The target is a peptidase C39 domain-containing protein from Oxalobacteraceae.

Target sequence: MWRICLTLLCTLPSAWCAAERPVRSLLEARQEGMIVQQWDNSCAAAALATILTYYKGMTVSEEQVARGMLRRTDPLRVRSRGGFSFLDMKRHVGQLGFDSDGYSGMALEDLAVKTPMIVPLNVRGYNHFVVVRHVGDNKVDIGDPSFGNYAMKRAEFAAKWRGIGFEVGRRREMHE

Starting minibinder: IEELFDEILEEFNDTFEQLQDQWLAATSGPGSNPELVKELEEMMETVDDLEDEFLAFIQEYFEFMEEEEENN

Structure prediction before any mutation:
């Protein structure tokens, strides 16, 4: 009788326990409130999904946003250009019922009063879209589709940013 | 021929980026011009459509060239 009890205790499926414990807690904290992109050309989709989900109260995935933009955008063109455009983003949020605005010639002080803002950063000659969450005295808080949330020094940000951005505005159907 | 296709695609990208910069300038700052904004958006859409047609042509060209190599 007692030999059977000991044998049963030793036969627990240890493979299930090992498969349940990925080491990701630091990464999970870094990605809180930011949607990380699934493929190289979807940074705009991840940035929009972040804005819509966490700032506009419309829960969407990167895949849903990317699929939405691809209804009006040829995937060959997205691959050829290395991503989606401001026009692709405007089209899609307009279909979702949101106003949007594009900006140029912004200083950091202009950006500071317009967060959250999607901005392109120059990465090896390509536009990499990130969400600027806050502009502080010494740093810029960024939600990055590639890396999650981090802070960038103001001087480094200013060197990579050419003063343009995209703002998701009010939902048009939100008027009384 | 591939190099020519890449050069033409770069011209499409450059043209689109120039229109987009003008479009952003027209939508921001005081005295925005809604008619200019609409015209620039239509030009950007036209460039997109032409580029899509060219990409479709490139795809057909390489499919044809592969068939010729396999049949010869």
């Amino acid at each position: 009788m007692w030999r059977i009890c000991l044998t049963l205790l030793c036969t627990l499926p240890s493979a299930w326990c090992a498969a349940e414990r990925p080491v990701r807690s630091l990464l999970e904290a870094r990605q809180e409130g930011m949607i990380v992109q699934q493929w190289d050309n979807s940074c705009a989709a991840a940035a929009l999904a972040t804005i819509l989900t966490y700032y506009k109260g419309m829960t969407v995935s990167e895949e849903q946003v990317a699929r939405g933009m691809l209804r009006r955008t040829d995937p060959l063109r997205v691959r050829s250009r290395g991503g989606f455009s401001f026009l692709d983003m405007k089209r899609h949020v307009g279909q979702l019922g949101f106003d949007s605005d594009g900006y140029s010639g912004m200083a950091l002080e202009d950006l500071a009063v317009k967060t959250p803002m999607i901005v392109p950063l120059n990465v090896r000659g390509y536009n990499h879209f990130v969400v600027v969450r806050h502009v502080g005295d010494n740093k810029v808080d960024i939600g990055d589709p590639s890396f999650g949330n981090y802070a960038m020094k103001r001087a480094e940000f200013a060197a990579k940013w050419r003063g343009i951005g995209f703002e998701v505005g009010r939902r048009r159907e939100m008027h009384e | 021929i591939e190099e020519l296709f890449d050069e033409i695609l770069e011209e499409f990208n450059d043209t689109f980026e120039q229109l987009q910069d003008q479009w952003l300038a027209a939508t921001s700052g005081p005295g925005s011009n809604p008619e200019l904004v609409k015209e620039l958006e239509e030009m950007m859409e036209t460039v997109d459509d032409l580029e899509d047609e060219f990409l479709a042509f490139i795809q057909e060209y390489f499919e044809f060239m592969e068939e010729e190599e396999e049949n010869n």

All structures here were computed, and every effect on binding is a judgment drawn from a model's rating of the predicted interface, not a measurement.

## Variant 1: S28N and D48N

With S28N and D48N, predicted affinity rose over the starting design. In the binder's loop, Ser28 had hydrogen-bonded to target Ser104. Asn28 bonded to the backbone of target Gly102 instead, still resting against Tyr103.

On the binder's second helix, Asp48 had formed salt bridges with target Arg77, Arg81 and Arg91, but lay near the like-charged Asp88. Neutral Asn48 stayed against Arg77 and hydrogen-bonded to Arg81, while binder Glu45 took over the pairing with Arg91. Relief of repulsion may have helped, though the two edits were not separated. This variant became the reference.

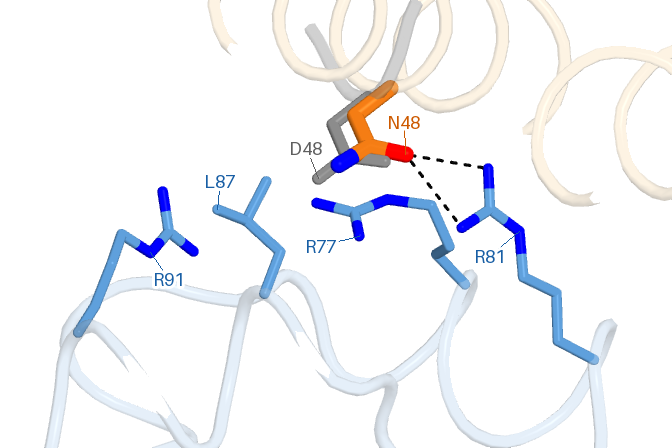
D48N near target Arg77, Arg81, Leu87 and Arg91, with the old side chain gray, the new one orange and the target's residues blue. These views use one predicted model apiece and draw its polar contacts as dashes; the description keeps to bonds found in a majority of the models.

## Variant 2: E45D and N72Q

The variant carrying E45D and N72Q was superior by the score. The shorter Asp45 kept the salt bridge to target Arg91 but gave up contact with Leu87. Binder Glu41, one helical turn away, now reached both, so the shortening may have made room for it. Position 72, the binder's last, had no lasting target contact before or after. Both edits were carried into the new reference.

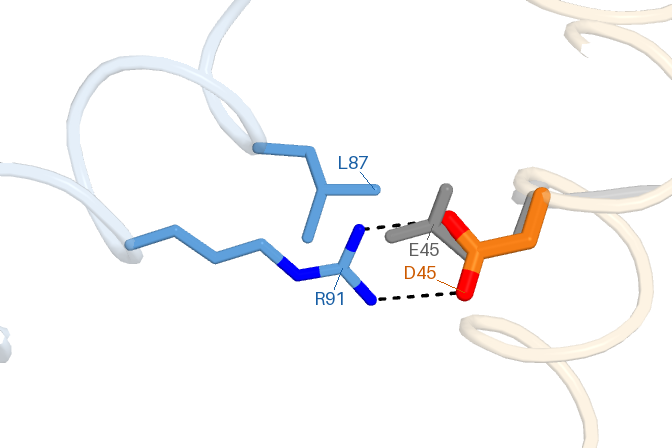
E45D beside target Leu87 and Arg91.

## Variant 3: N28S and E51Q

N28S with E51Q left predicted affinity essentially unchanged. Ser28 traded the bond to target Gly102 for its former bonds to Ser104. On the second helix, Gln51 replaced a salt bridge to target Arg81 with hydrogen bonds to Ser80 and Arg81. Each site exchanged one polar contact for another, perhaps of similar worth. The reference stayed.

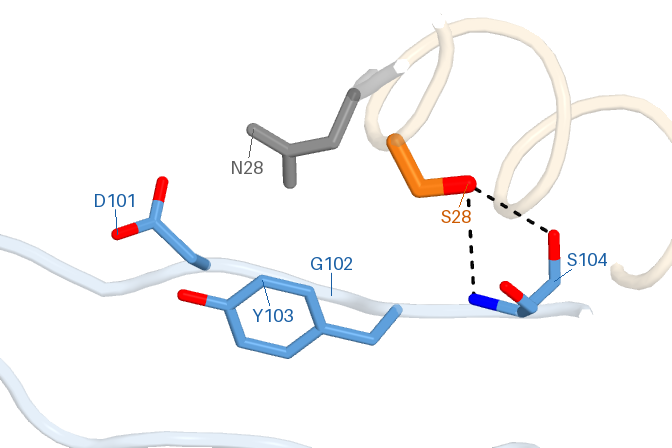
N28S along the target stretch from Asp101 to Ser104.

## Variant 4: V37A and L50E

By the model, V37A and L50E made the binder about as likely to bind as the reference. Both lie on the second helix. Val37 had only grazed target Lys90, and Ala37 lost that touch, while neither Leu50 nor Glu50 engaged the target steadily. These positions appeared peripheral, and neither edit was kept.

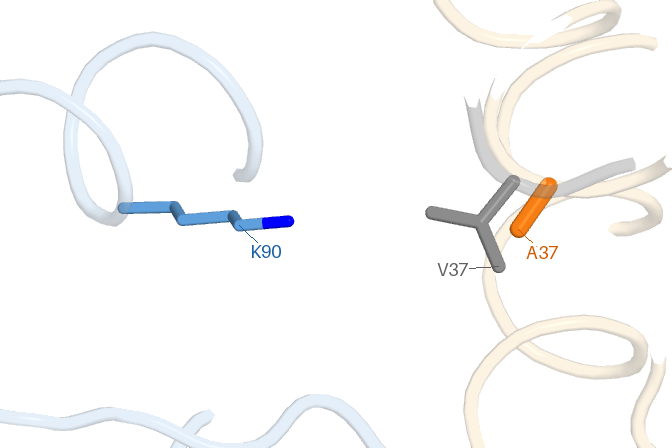
V37A near target Lys90.

## Variant 5: F16M and D52M

Predicted affinity fell sharply with F16M and D52M. Phe16, on the binder's first helix, had lain against target Arg81 and Ser85. Asp52, on the second, had formed a salt bridge with target Arg77 despite the nearby Asp74. Methionine offers neither a flat ring nor a charge, so either loss could have mattered. The model could not place this binder reliably, leaving no new contacts to examine.

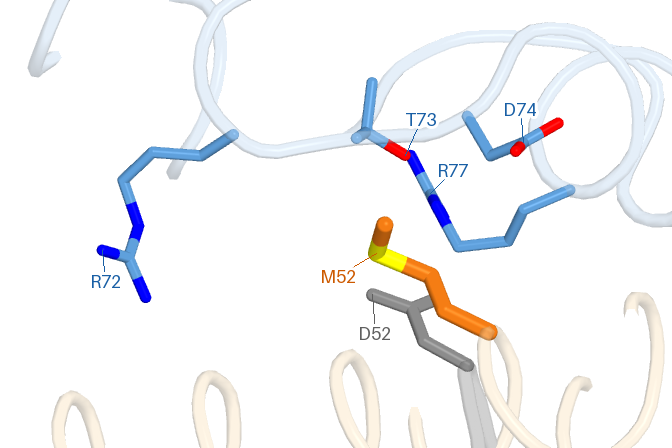
D52M among target Arg72, Thr73, Asp74 and Arg77.

## Variant 6: D45Y and N48W

Together, D45Y and N48W were far inferior by the score. Tyr45 lay against target Leu87 and Arg91, with a hydrogen bond replacing the salt bridge. Trp48 touched target Arg77, Leu87 and Asp88 but lost the bond to Arg81. Meanwhile, binder Glu41 lost Leu87 and Arg91, and binder Asp52 no longer nestled against Arg77. The large rings may have displaced more useful contacts than they supplied.

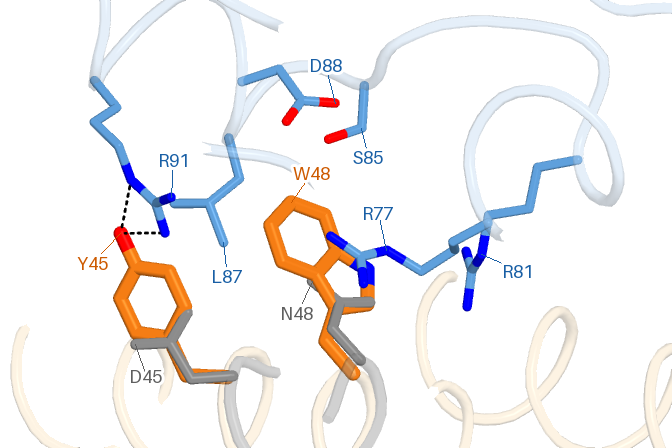
N48W and D45Y facing target Arg77, Arg81, Leu87, Asp88 and Arg91.

## Variant 7: N13E and N28F

N13E and N28F made the binder much less likely to bind, by the model. Asn13, on the first helix, had only brushed target Arg81, whereas Asn28 had bonded to the backbone of target Gly102. Phenylalanine is bulkier and its side chain cannot make that bond, which is one possible cause. With no dependable binding pose, the explanation remained tentative.

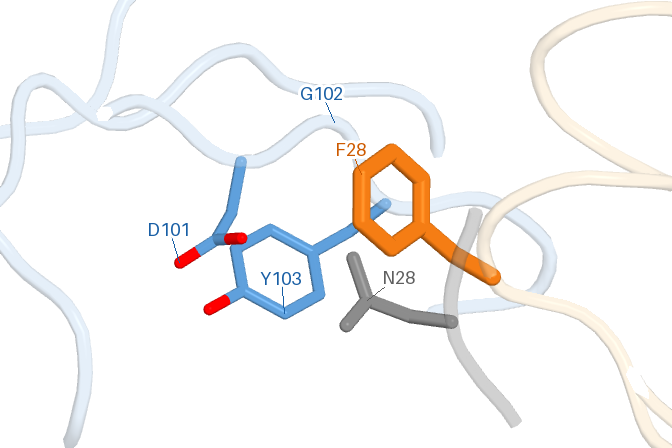
N28F beside target Asp101, Gly102 and Tyr103.

## Variant 8: Q20E and D52P

A large decrease in predicted affinity followed Q20E and D52P. On the first helix, Glu20 kept the contact Gln20 had with target Phe86 and added a hydrogen bond to its backbone. Pro52 touched only target Asp74, losing Arg77 altogether. Proline also tends to disrupt helices, making it the likelier cause.

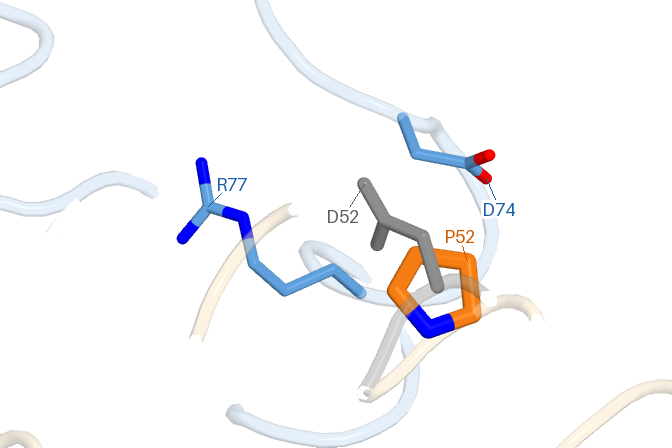
D52P next to target Asp74 and Arg77.

## Variant 9: Q20E and N28S

Pairing Q20E with N28S gave a variant level with the reference by the score. Glu20 again bonded to the backbone of target Phe86. This time Ser28 behaved like Asn28, bonding to target Gly102 and lying against Tyr103. Glu20 thus seemed tolerated, strengthening the case against proline in variant 8. The reference did not change.

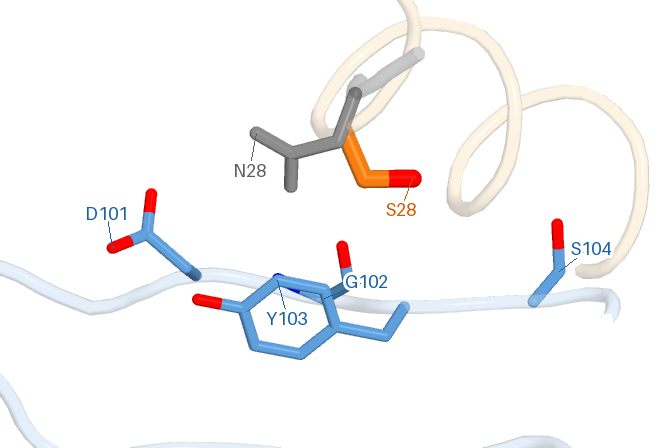
N28S with target Asp101, Gly102, Tyr103 and Ser104.

## Variant 10: W23Y and D52A

With W23Y and D52A, predicted affinity dropped steeply. Trp23, on the first helix, had spanned target Phe86, Leu87 and Lys90, a surface that tyrosine's smaller ring might cover less well. Ala52 could not form the salt bridge to target Arg77. No trustworthy complex emerged, and the effects could not be separated, but every replacement of Asp52 so far had accompanied a large loss.

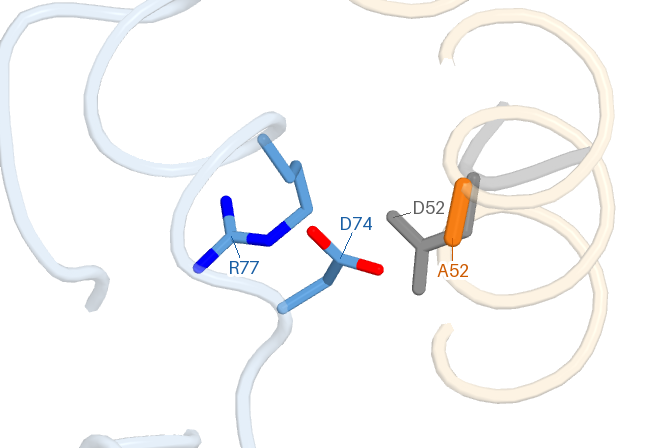
D52A facing target Asp74 and Arg77.

## Variant 11: F12E and Q20A

The model judged the binder with F12E and Q20A far less likely to bind. Phe12 had made only marginal contact with target Arg81, while Gln20 had rested against target Phe86. Alanine may be too short to fill that space, or a charge at position 12 may have disturbed the binder's own helix packing. The pose was too uncertain to tell.

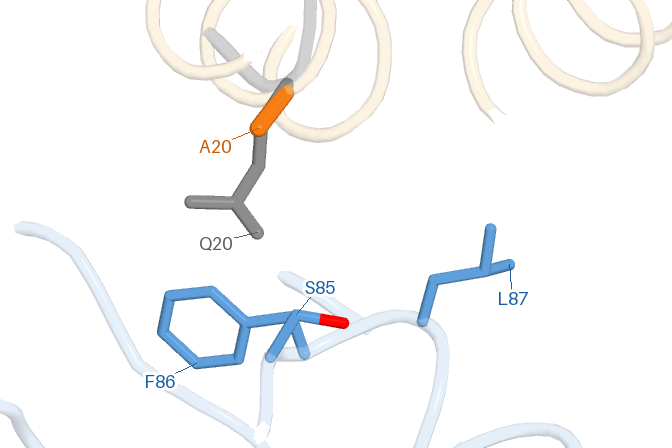
Q20A near target Ser85, Phe86 and Leu87, with the variant laid onto the earlier design's pose.

## Variant 12: N28R and D45F

N28R and D45F proved much inferior by the score. Arg28 put a long, charged side chain where a small one had fitted against target Gly102 and Tyr103. Phe45 removed the acid that had paired with target Arg91. Either could have contributed, and the model found no convincing placement from which to judge.

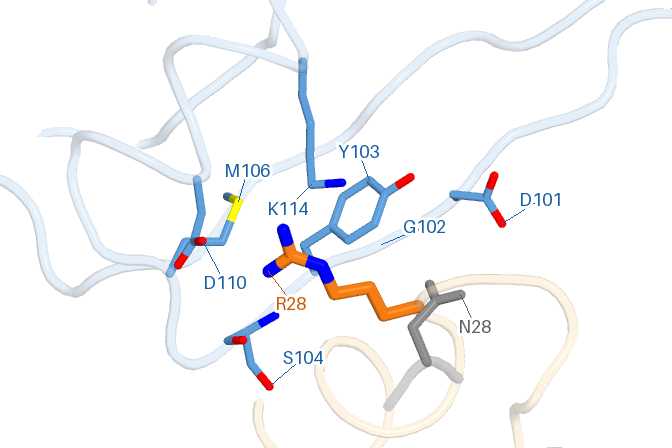
N28R near target Gly102, Tyr103, Ser104, Asp110 and Lys114, with the variant laid onto the earlier design's pose.

## Variant 13: D45L and N48Y

Predicted affinity decreased greatly under D45L and N48Y. Leu45 touched target Leu87 and Arg91 without a salt bridge. Tyr48 reached widely, contacting target Arg77, Arg81 and Leu87 and hydrogen-bonding to Ser85 and Asp88. Yet binder Glu41 and Asp52 lost the same contacts as in variant 6. The repetition suggested that bulk here shifts the second helix unfavorably, even while adding contacts.

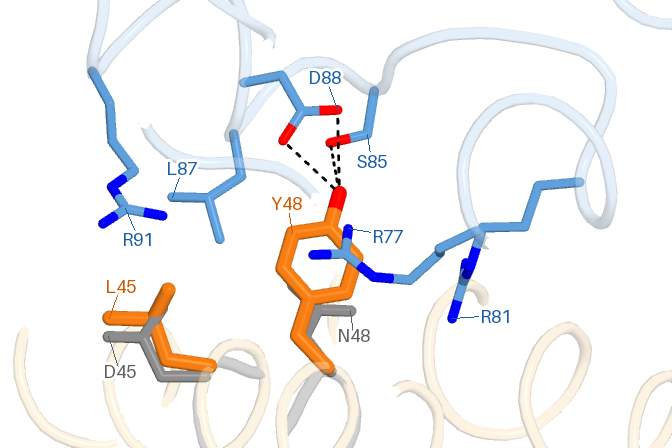
N48Y and D45L near target Arg77, Arg81, Ser85, Leu87, Asp88 and Arg91, with the old binder laid onto the new pose.

## Variant 14: Q20E and T27Q

Q20E combined with T27Q increased predicted affinity. Glu20 once more bonded to the backbone of target Phe86. At the end of the first helix, Thr27 had scarcely reached target Gly102, but the longer Gln27 lay against it and hydrogen-bonded to its backbone. Since Q20E had brought no gain alongside N28S, the added reach may have mattered, though T27Q was never tested alone. This variant became the reference, with both edits.

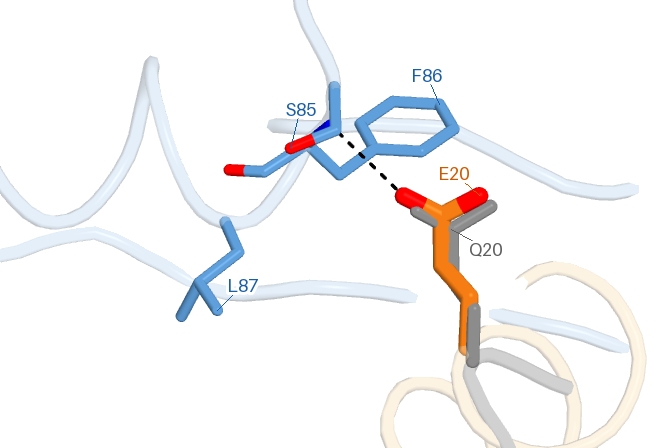
Q20E beside target Ser85, Phe86 and Leu87.

## Variant 15: E51Q and E60A

Predicted affinity held steady with E51Q and E60A. Gln51 stayed against target Arg77 and again swapped its salt bridge for hydrogen bonds to Ser80 and Arg81. Position 60, further along the second helix, had no regular target contact in either form. Binder Asn13 gained bonds to target Ser80 and Arg81 without evident benefit, and the reference stood.

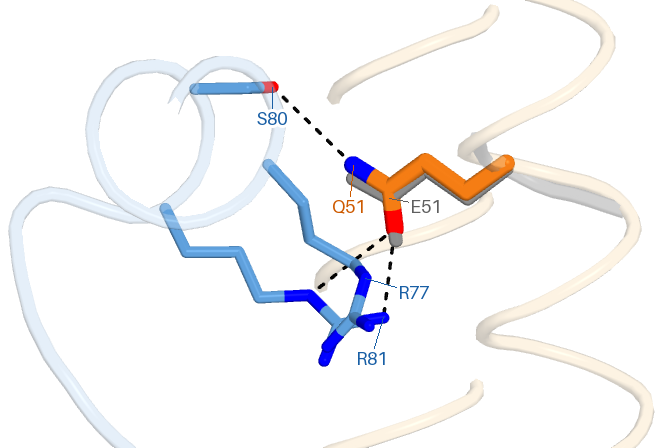
E51Q facing target Arg77, Ser80 and Arg81.

## Variant 16: N48E and E51K

By the model, N48E and E51K left the binder far less likely to bind. Glu48 formed salt bridges with target Arg77 and Arg81. Lys51 lost both arginines and only hydrogen-bonded to Ser80. Elsewhere, binder Phe16 lost target Arg81 and binder Glu41 lost its bridge to Arg91. A positive charge beside two arginines was a plausible cause, although restoring an acid at position 48 may also have hurt.

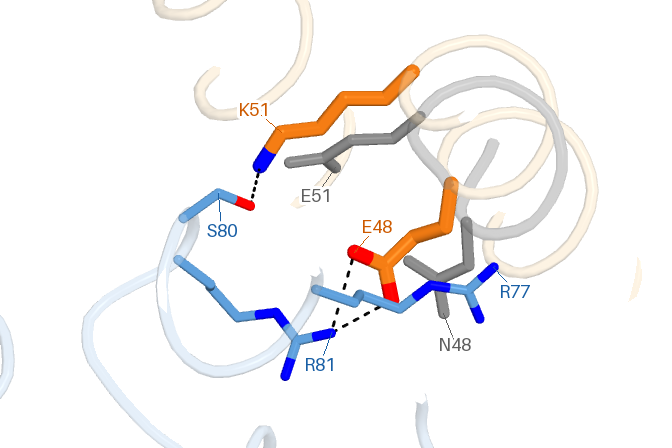
N48E and E51K with target Arg77, Ser80 and Arg81.

## Variant 17: P30E and E51Q

The P30E and E51Q variant scored on a par with the reference. Neither proline nor glutamate at loop position 30 held a contact with the target. Gln51 repeated its bonds to target Ser80 and Arg81, further suggesting that this position did not need a negative charge. Neither edit was adopted.

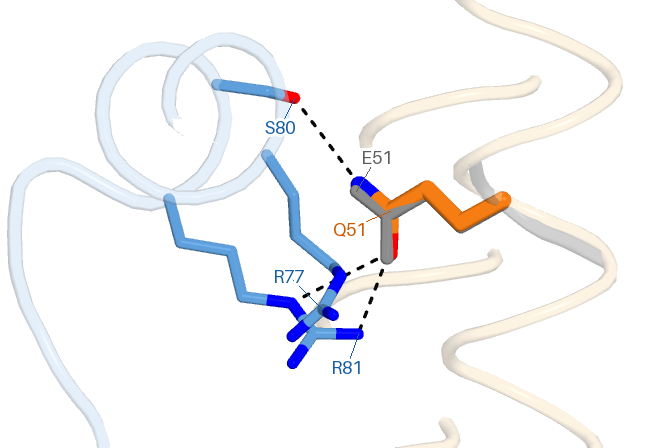
E51Q near target Arg77, Ser80 and Arg81.

## Variant 18: L24F and D45Y

L24F and D45Y produced no real change in predicted affinity. On the first helix, Phe24 kept leucine's contacts with target Phe86, Gly102 and Ile164 and added Tyr103. Tyr45 again lay against target Leu87 and hydrogen-bonded to Arg91, while binder Glu41 lost its bridge to Arg91. Unless Phe24 masked a cost, tyrosine was tolerated at position 45, pointing to Trp48 as the main problem in variant 6. The reference was retained.

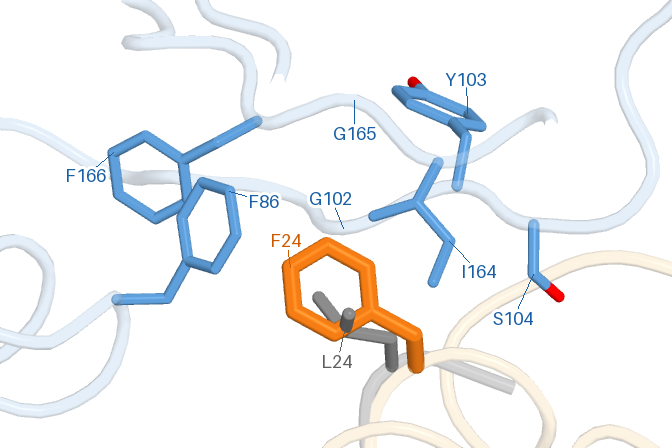
L24F among target Phe86, Gly102, Tyr103 and Ile164.

## The resulting design

Variant 14 was the best overall, carrying Q20E, T27Q, S28N, E45D, D48N and N72Q. It was far superior to the start by the score, and its interface was predicted with confidence.

Final sequence: IEELFDEILEEFNDTFEQLEDQWLAAQNGPGSNPELVKELEEMMDTVNDLEDEFLAFIQEYFEFMEEEEENQ

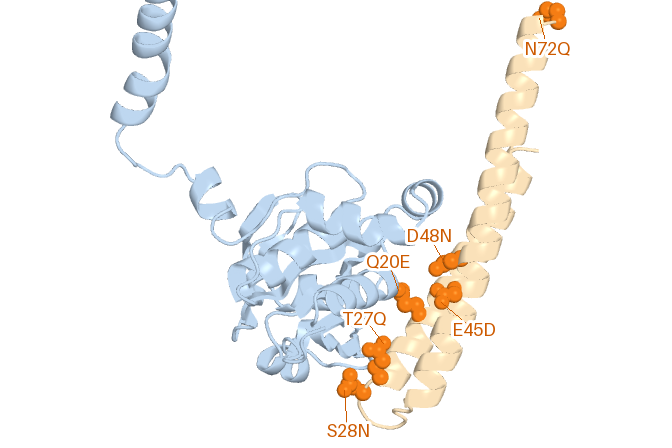
The final complex, with the target pale blue, the binder pale orange and side chains that differ from the start shown as orange spheres.

## What this target wants

On the binder's first helix, the predictions favor large hydrophobic side chains: Phe16 against target Arg81 and Ser85, Trp23 across Phe86, Leu87 and Lys90, and leucine or phenylalanine at 24 against Phe86 and Ile164. They also favor polar groups that reach the target's backbone, namely glutamate at 20 for Phe86, glutamine at 27 for Gly102, and a small asparagine or serine at 28. Binder Asp21 paired with target Arg162 but was never varied.

On the second helix, the predictions favor acids facing the target's basic residues: Glu41 for Lys90 and Arg91, Asp45 for Arg91, and Asp52 for Arg77. Position 45 also accepted tyrosine alongside Phe24. Position 48, between the target's arginines and Asp88, did best with a compact, neutral asparagine, and position 51 accepted glutamate or glutamine. Binder Met44 and Leu55, both left unedited, supplied nonpolar contact with target Leu87 and Leu76, respectively.

The predictions argue against large rings at 48, lysine at 51, bulky residues at 28 and replacing Asp52. Variants that altered Phe12, Phe16 or Trp23, or cut position 20 to alanine, also fared poorly. All of these came from paired edits, so the blame on any single position remains an inference.